Client: This site on Csn2, a type II-A CRISPR-associated protein from Treponema, mixes hydrophobic side chains with many acidic ones and a few lysines. How does a minibinder cover the oily parts while accommodating the charges?

The target sequence is: MKLVHPDIKNQIIFSENKVNVLTIENKTFFTEFVSELFSQYSGNEGKFILSEDDKELSIPKTCELILNPINLDINNKQNLNKIYSILKQSISDEYNYLKTCTIKSEILKHIDDVLLSLDIPLKRSEELDLISIFKAVNISFETEYTNLLEKIIDYISASVELNQIKCFVFINLKQFLNFKDLSELYKFARYIKINLFLIEGAYTSTKEDCEKSYIIDKDLCEIY

The 64-residue starting binder is: NEELRKARLNYEAQTRWFLGYAFLVEDRGPVKTLVKKLAQAGRILRIAREKYERAIERALAEAS

Here is the predicted structure of the unmutated complex.
Amino acid sequence: MKLVHPDIKNQIIFSENKVNVLTIENKTFFTEFVSELFSQYSGNEGKFILSEDDKELSIPKTCELILNPINLDINNKQNLNKIYSILKQSISDEYNYLKTCTIKSEILKHIDDVLLSLDIPLKRSEELDLISIFKAVNISFETEYTNLLEKIIDYISASVELNQIKCFVFINLKQFLNFKDLSELYKFARYIKINLFLIEGAYTSTKEDCEKSYIIDKDLCEIY
Amino acid sequence: NEELRKARLNYEAQTRWFLGYAFLVEDRGPVKTLVKKLAQAGRILRIAREKYERAIERALAEAS
């Protein structure tokens, strides 16, 4: 898998044993680079091309772009809708389907008895949607974390399992994680075979030899 | 056999998840939240292995 842009001579080549770290020291170019990447991540057209085996990949379907790891929400609408679909599918066999239908009928019958006790002409939907029941009882991911690294790992896990995300792009992640936590994230990503791409505003030397460093300096010179 | 292929790929994926969490517990220590995640990954892996083993048995029965 590789990422290319016409304003950058070097290609970002992803491999399972390396973490790509792009340092952009020019602040104007940093803003332009990240803004264009975010725009394409949001579904707009742009100059970034993500490819694998000479086939273009969708950036929104393949990548997660994380500008602020503190605000990660594993219980976002996309993830919860996926979970509800999986749960509905998991009880779609004949036995569970019939049991579910019986339970729904009992609920609706009780609601009808309550409505009939009133002098007000009220109505309800004919059907009780199973996904609406899941929402009503707040089925969601457990979010008990002891630190930011665990939060990032849980978010990565959900994104891979639910949305088949293959690449996680972090903006200035080295401002949020110390060296030990960053090293653990790198090793975890290698075990689960996902790509990490770090875009940093300042160069930070690390002891990790798994980093593939790219620098665009203040004068827009590429250092490889 | 599509069932067999899917069961194998899932078993392989769940093995990687288990090893990832096992590494974190080894490197960071038995933190309560990580141990809970490792235990969950272990249960999921056991289920995935059993499904794969059953898919192998069904594929062998169909070939005979």

Consultant: We can compare each design with its parent, the best design up to that point. All structures and effects on binding here are computed, not measured.

Client: What do F23L and L34I do to the binder?

Consultant: Predicted binding is far weaker. In the parent, Phe23 on the first helix lies against target Glu184, Lys187 and Tyr191, while Leu34 on the second meets target Glu150. The variant has no reliable placement. Both replacements are hydrophobic, so shape may matter, but their effects cannot be separated.

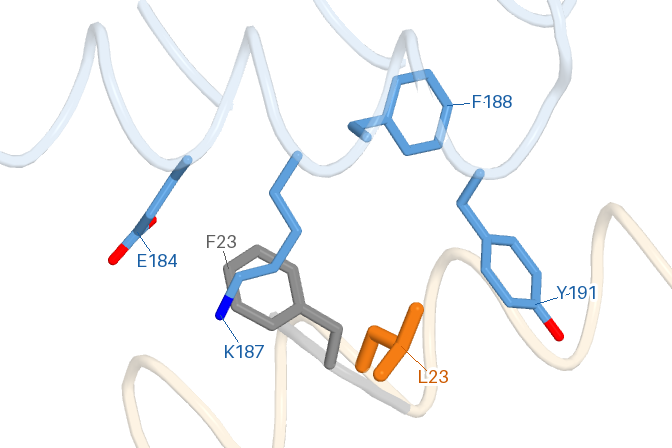
F23L is shown near target Glu184, Lys187 and Tyr191, with the old side chain gray, the new one orange and target residues blue. Only one of the repeated predictions is pictured each time, with dashes for its possible hydrogen bonds; the text counts only contacts that most of the models share.

Client: How about Y21L with L24E?

Consultant: Computed binding goes down sharply. Binder Tyr21 and Leu24 both cover target Ile153 and Phe188, and the tyrosine hydrogen-bonds to target Ser157. The new contacts are uncertain, but losing the hydroxyl and burying a charge could both be costly.

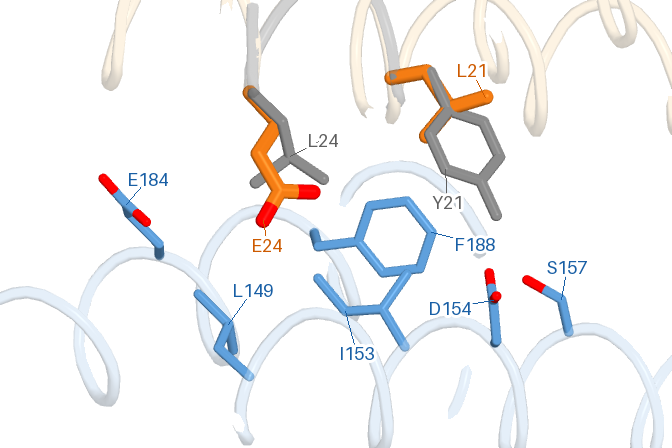
Y21L and L24E are overlaid on the parent's pose near target Ile153, Ser157 and Phe188.

Client: And L19D?

Consultant: It is predicted to impair binding. Binder Leu19 rests on target Tyr191, and a short, charged aspartate probably suits that ring poorly, though no dependable pose emerges.

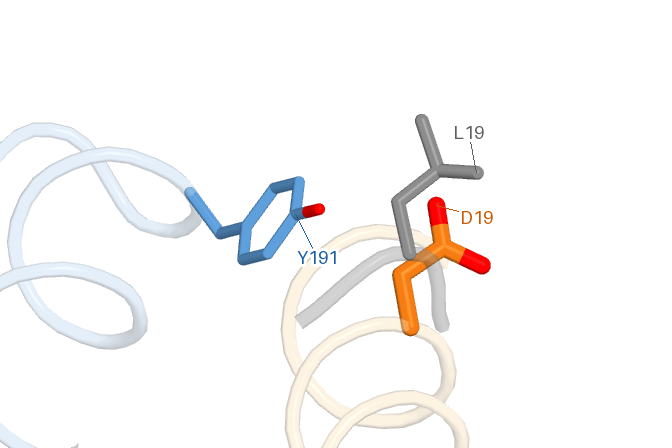
L19D appears beside target Tyr191.

Client: What happens with W17N?

Consultant: The predicted effect is strongly negative. Binder Trp17 spans target Ser157, Val160, Phe188 and Ile192. Where asparagine would sit is unclear, but a small polar group presumably covers this largely hydrophobic patch badly.

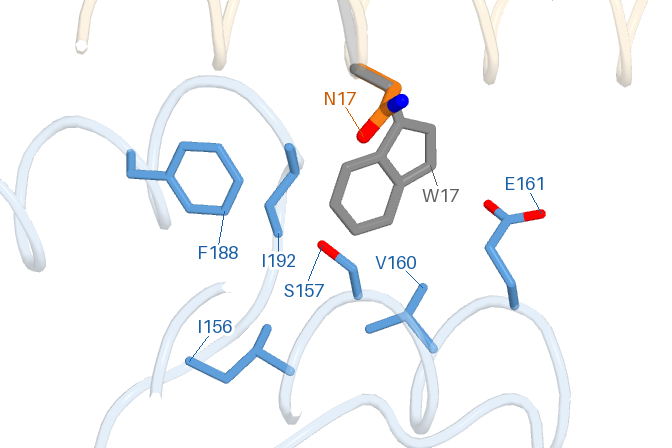
W17N is overlaid on the parent's pose among target Ser157, Val160, Phe188 and Ile192.

Client: What about R16K?

Consultant: Predicted binding is much weaker, and the binder's position becomes uncertain. Its Arg16 lies against target Lys193. Lysine keeps the charge, so arginine's reach or flat guanidinium group may be what counts.

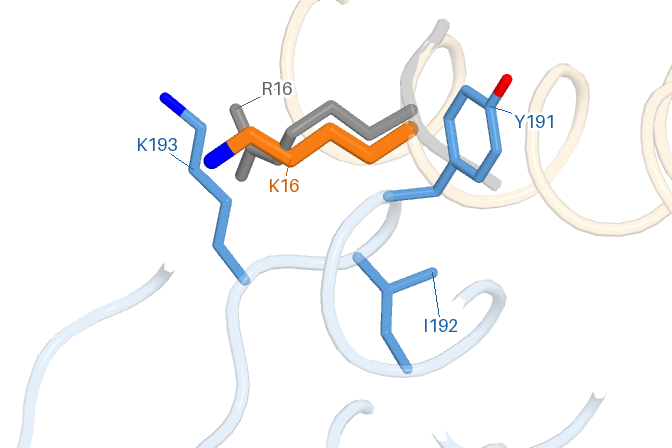
R16K is overlaid on the parent's pose near target Tyr191, Ile192 and Lys193.

Client: And R28K together with T33K?

Consultant: Computed binding goes down steeply, with no settled pose. Binder Arg28 forms salt bridges with target Asp181 and Glu184, and binder Thr33 hydrogen-bonds to target Glu150. Lysine might miss the geometry at either position.

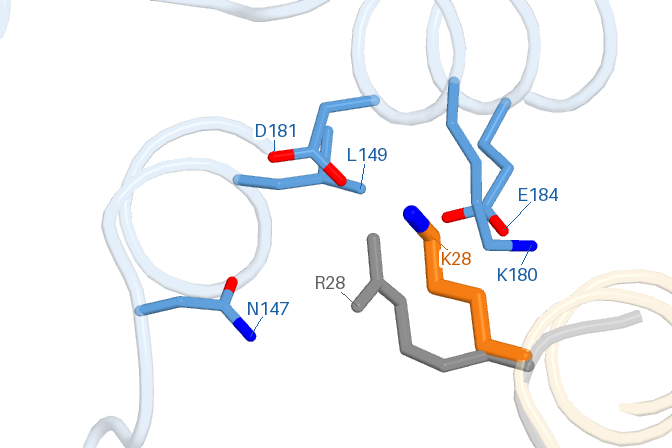
R28K is overlaid on the parent's pose beside target Asp181 and Glu184.

Client: What does A41R do?

Consultant: It is predicted to improve binding. Binder Ala41, on the second helix, has no consistent partner, whereas arginine reaches target Glu161 in a salt bridge, a likely source of the gain. Binder Tyr21 also adds a hydrogen bond to target Asp154, and Val31 in the binder's loop meets target Thr146. This design becomes the parent.

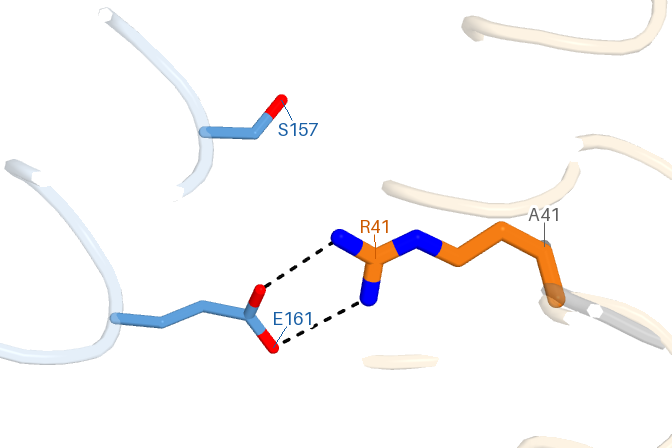
A41R is shown with target Ser157 and Glu161.

Client: How do L19V and V31R fare?

Consultant: The predicted effect is strongly negative. The original residues touch target Tyr191 and Thr146 respectively, and their replacements cannot be placed reliably. Valine is shorter than leucine and less suited to helices, while arginine may crowd the loop contact.

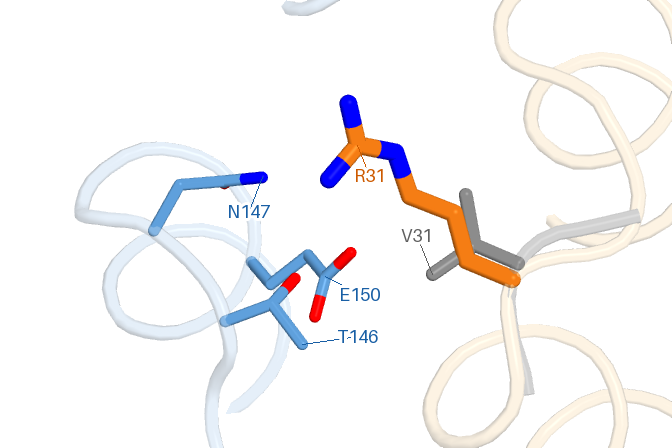
V31R appears near target Thr146, Asn147 and Glu150.

Client: What about R16W with W17N?

Consultant: Predicted binding is far weaker, without a clear pose. In this parent, Arg16 touches target Tyr191 and Lys193, and Trp17 adds target Glu161 to its earlier contacts. W17N is already damaging alone, so this says little about tryptophan at 16.

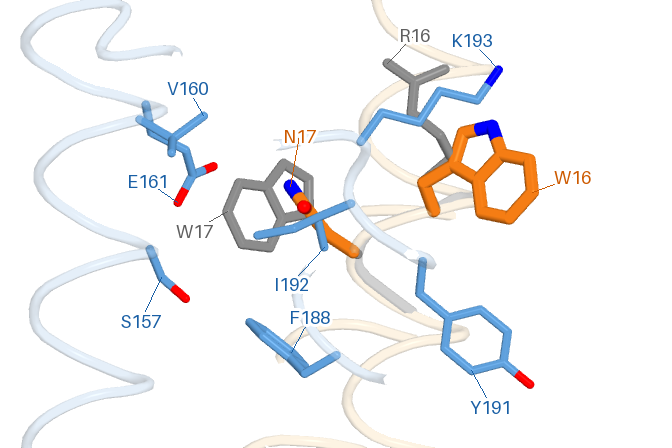
R16W and W17N are overlaid on the parent's pose near target Phe188, Tyr191, Ile192 and Lys193.

Client: And R28E?

Consultant: It is predicted to impair binding severely. The binder arginine bridging target Asp181 and Glu184 becomes an acid. No trustworthy pose results, but repulsion among carboxylates is a natural explanation.

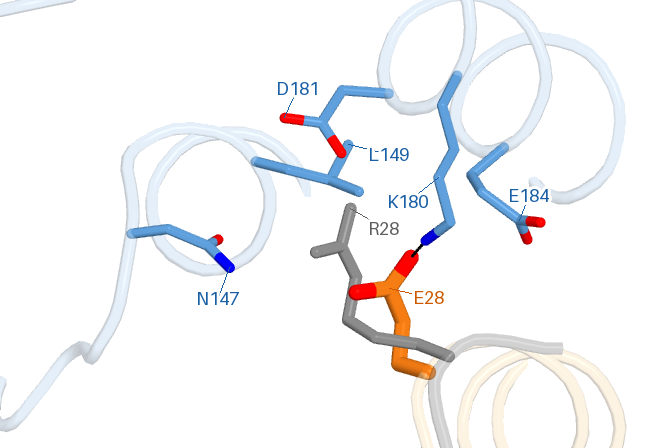
R28E is shown beside target Asp181 and Glu184.

Client: What comes of F23V with R28K?

Consultant: Computed binding goes down. Binder Val23 keeps the contacts with target Lys187 and Tyr191 but loses Glu184, and binder Lys28 bridges only to target Asp181. Both edits thus let go of Glu184, and a new salt bridge from binder Asp27 to target Lys187 apparently cannot compensate.

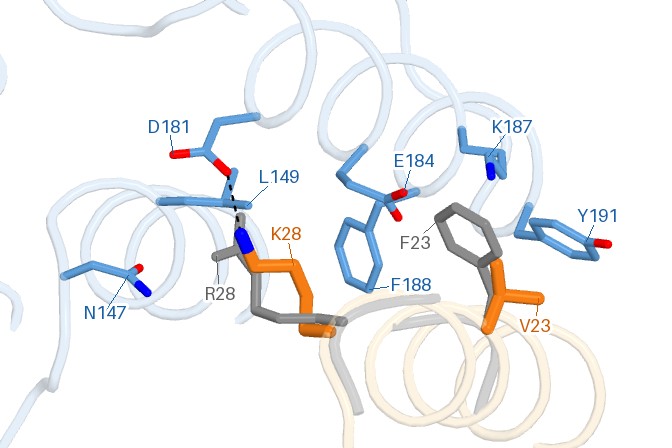
F23V and R28K appear with target Asp181, Glu184, Lys187 and Tyr191.

Client: How about K37R?

Consultant: Predicted binding is stronger. Arginine keeps the lysine's salt bridge to target Asp154 and adds a hydrogen bond to the backbone of target Glu142, plausibly because guanidinium can donate in several directions. Elsewhere, binder Arg28 gains contact with target Leu149, while binder Tyr21, Val31 and Leu34 lose their links to target Asp154, Thr146 and Glu150 respectively. K37R joins A41R in the parent.

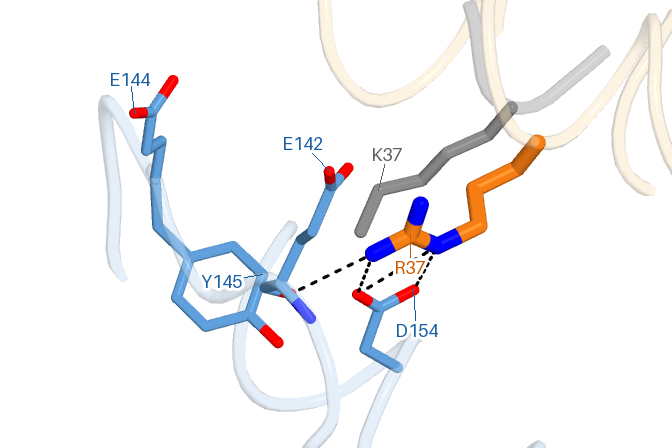
K37R is shown among target Glu142, Glu144, Tyr145 and Asp154.

Client: What does R16E do?

Consultant: Computed binding goes down sharply, leaving no credible pose. Binder Arg16 sits near the like charge of target Lys193, so an acid looks attractive on paper. Charge pairing does not explain this result.

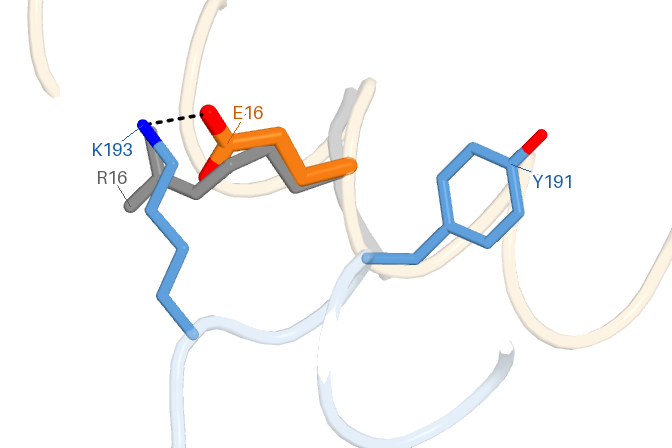
R16E appears near target Tyr191 and Lys193.

Client: And R16I?

Consultant: The predicted effect is again strongly negative. Arginine's contact with target Lys193 gives way to an undetermined arrangement. Since lysine, glutamate and isoleucine all fall short, I infer that the position favors arginine's particular shape.

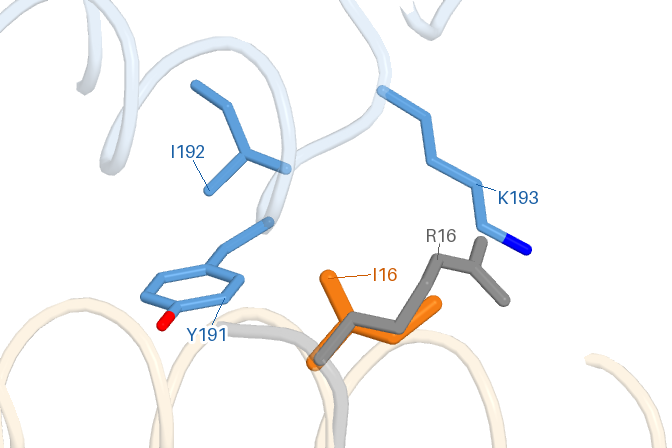
R16I is shown with target Tyr191, Ile192 and Lys193.

Client: What about W17L with D27A?

Consultant: Together they are predicted to improve binding. Binder Leu17 retains target Ser157 and Ile192 while giving up Val160, Glu161 and Phe188. Binder Ala27 still touches target Glu184, without aspartate's like charge. Binder Gln14 and Tyr21 gain hydrogen bonds to target Glu161 and Asp154 respectively, and binder Arg16 reaches target Ile192, though binder Arg37 loses its backbone bond to target Glu142.

Reduced repulsion may help, and leucine, unlike asparagine, keeps position 17 hydrophobic, but neither edit can take sole credit. Both carry forward.

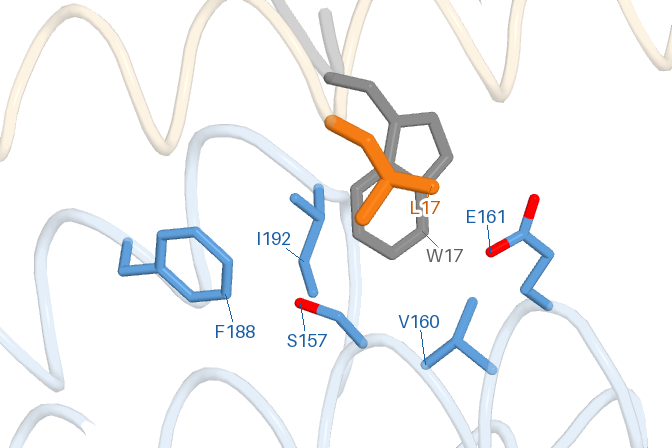
W17L appears among target Ser157, Val160, Glu161, Phe188 and Ile192.

Client: What happens with G20V?

Consultant: Predicted binding is much weaker. Binder Gly20 only grazes target Phe188 and Tyr191. The variant's placement is unresolved, but a branched side chain probably lacks room where the helix passes those rings.

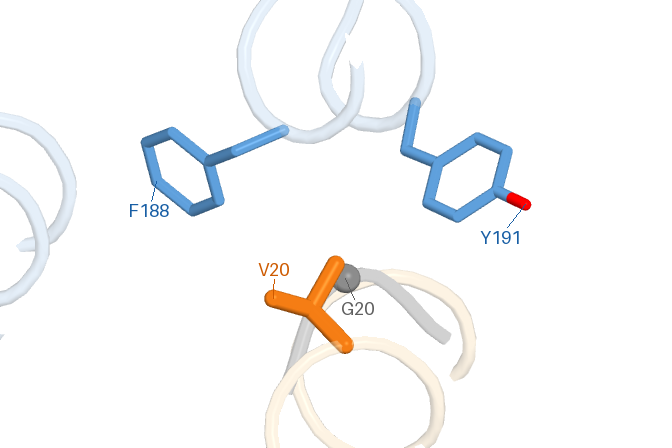
G20V is shown beside target Phe188 and Tyr191.

Client: And K36H with R41L?

Consultant: Computed binding goes down a long way. The salt bridges from binder Lys36 to target Glu142 and binder Arg41 to target Glu161 vanish, and neither replacement finds a lasting contact. Binder Tyr21 also loses its hydrogen bond to target Ser157, and binder Val31 and Thr33 leave target Thr146 and Glu144. Losing positive charge against this acidic surface is the likely cause.

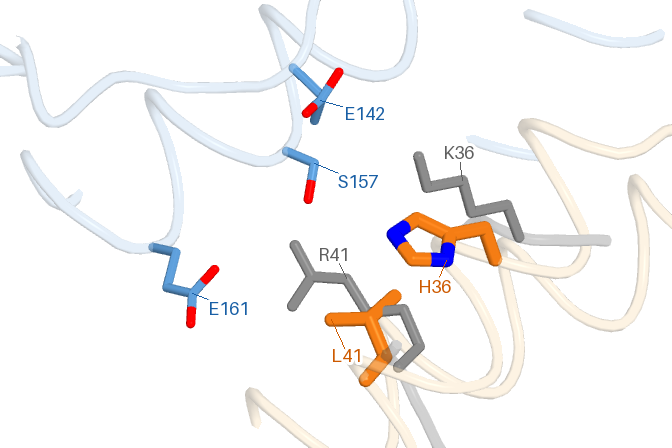
K36H and R41L appear with target Glu142, Ser157 and Glu161.

Client: Which design is best overall?

Consultant: The one carrying W17L, D27A, K37R and A41R. Its predicted binding is far stronger than the start's, and its interface is modelled with confidence.

Its sequence is: NEELRKARLNYEAQTRLFLGYAFLVEARGPVKTLVKRLAQRGRILRIAREKYERAIERALAEAS

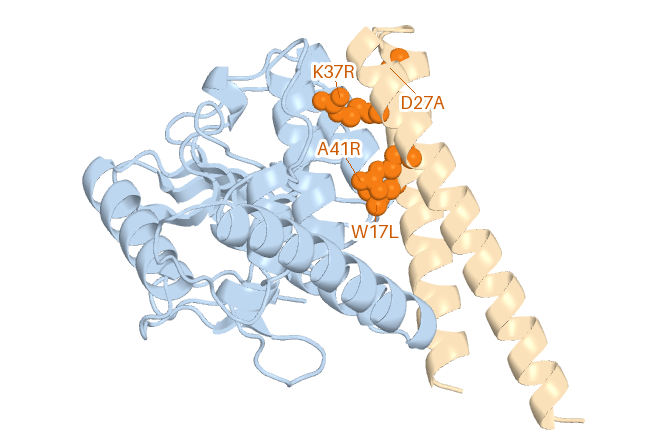
The whole complex shows the target in pale blue and the binder in pale orange, with side chains changed from the start as orange spheres.

Client: So what does this target want from a binder?

Consultant: The predictions favor a first helix that covers target Ile153, Phe188, Tyr191 and Ile192 with hydrophobic side chains: leucines at 17, 19 and 24, phenylalanine at 23, and a tyrosine at 21 that also hydrogen-bonds. They prefer glycine at 20 and arginine at 16.

Around that patch, they favor long, positive side chains: binder Arg28 for target Asp181 and Glu184, and binder Lys36, Arg37 and Arg41 for target Glu142, Asp154 and Glu161 respectively. A small neutral residue at 27 seems to suit target Glu184. Several of these preferences rest on paired edits and are less certain.

They argue against polar groups on the hydrophobic patch, bulk at 20, acids facing the target's acids, and treating lysine as interchangeable with arginine.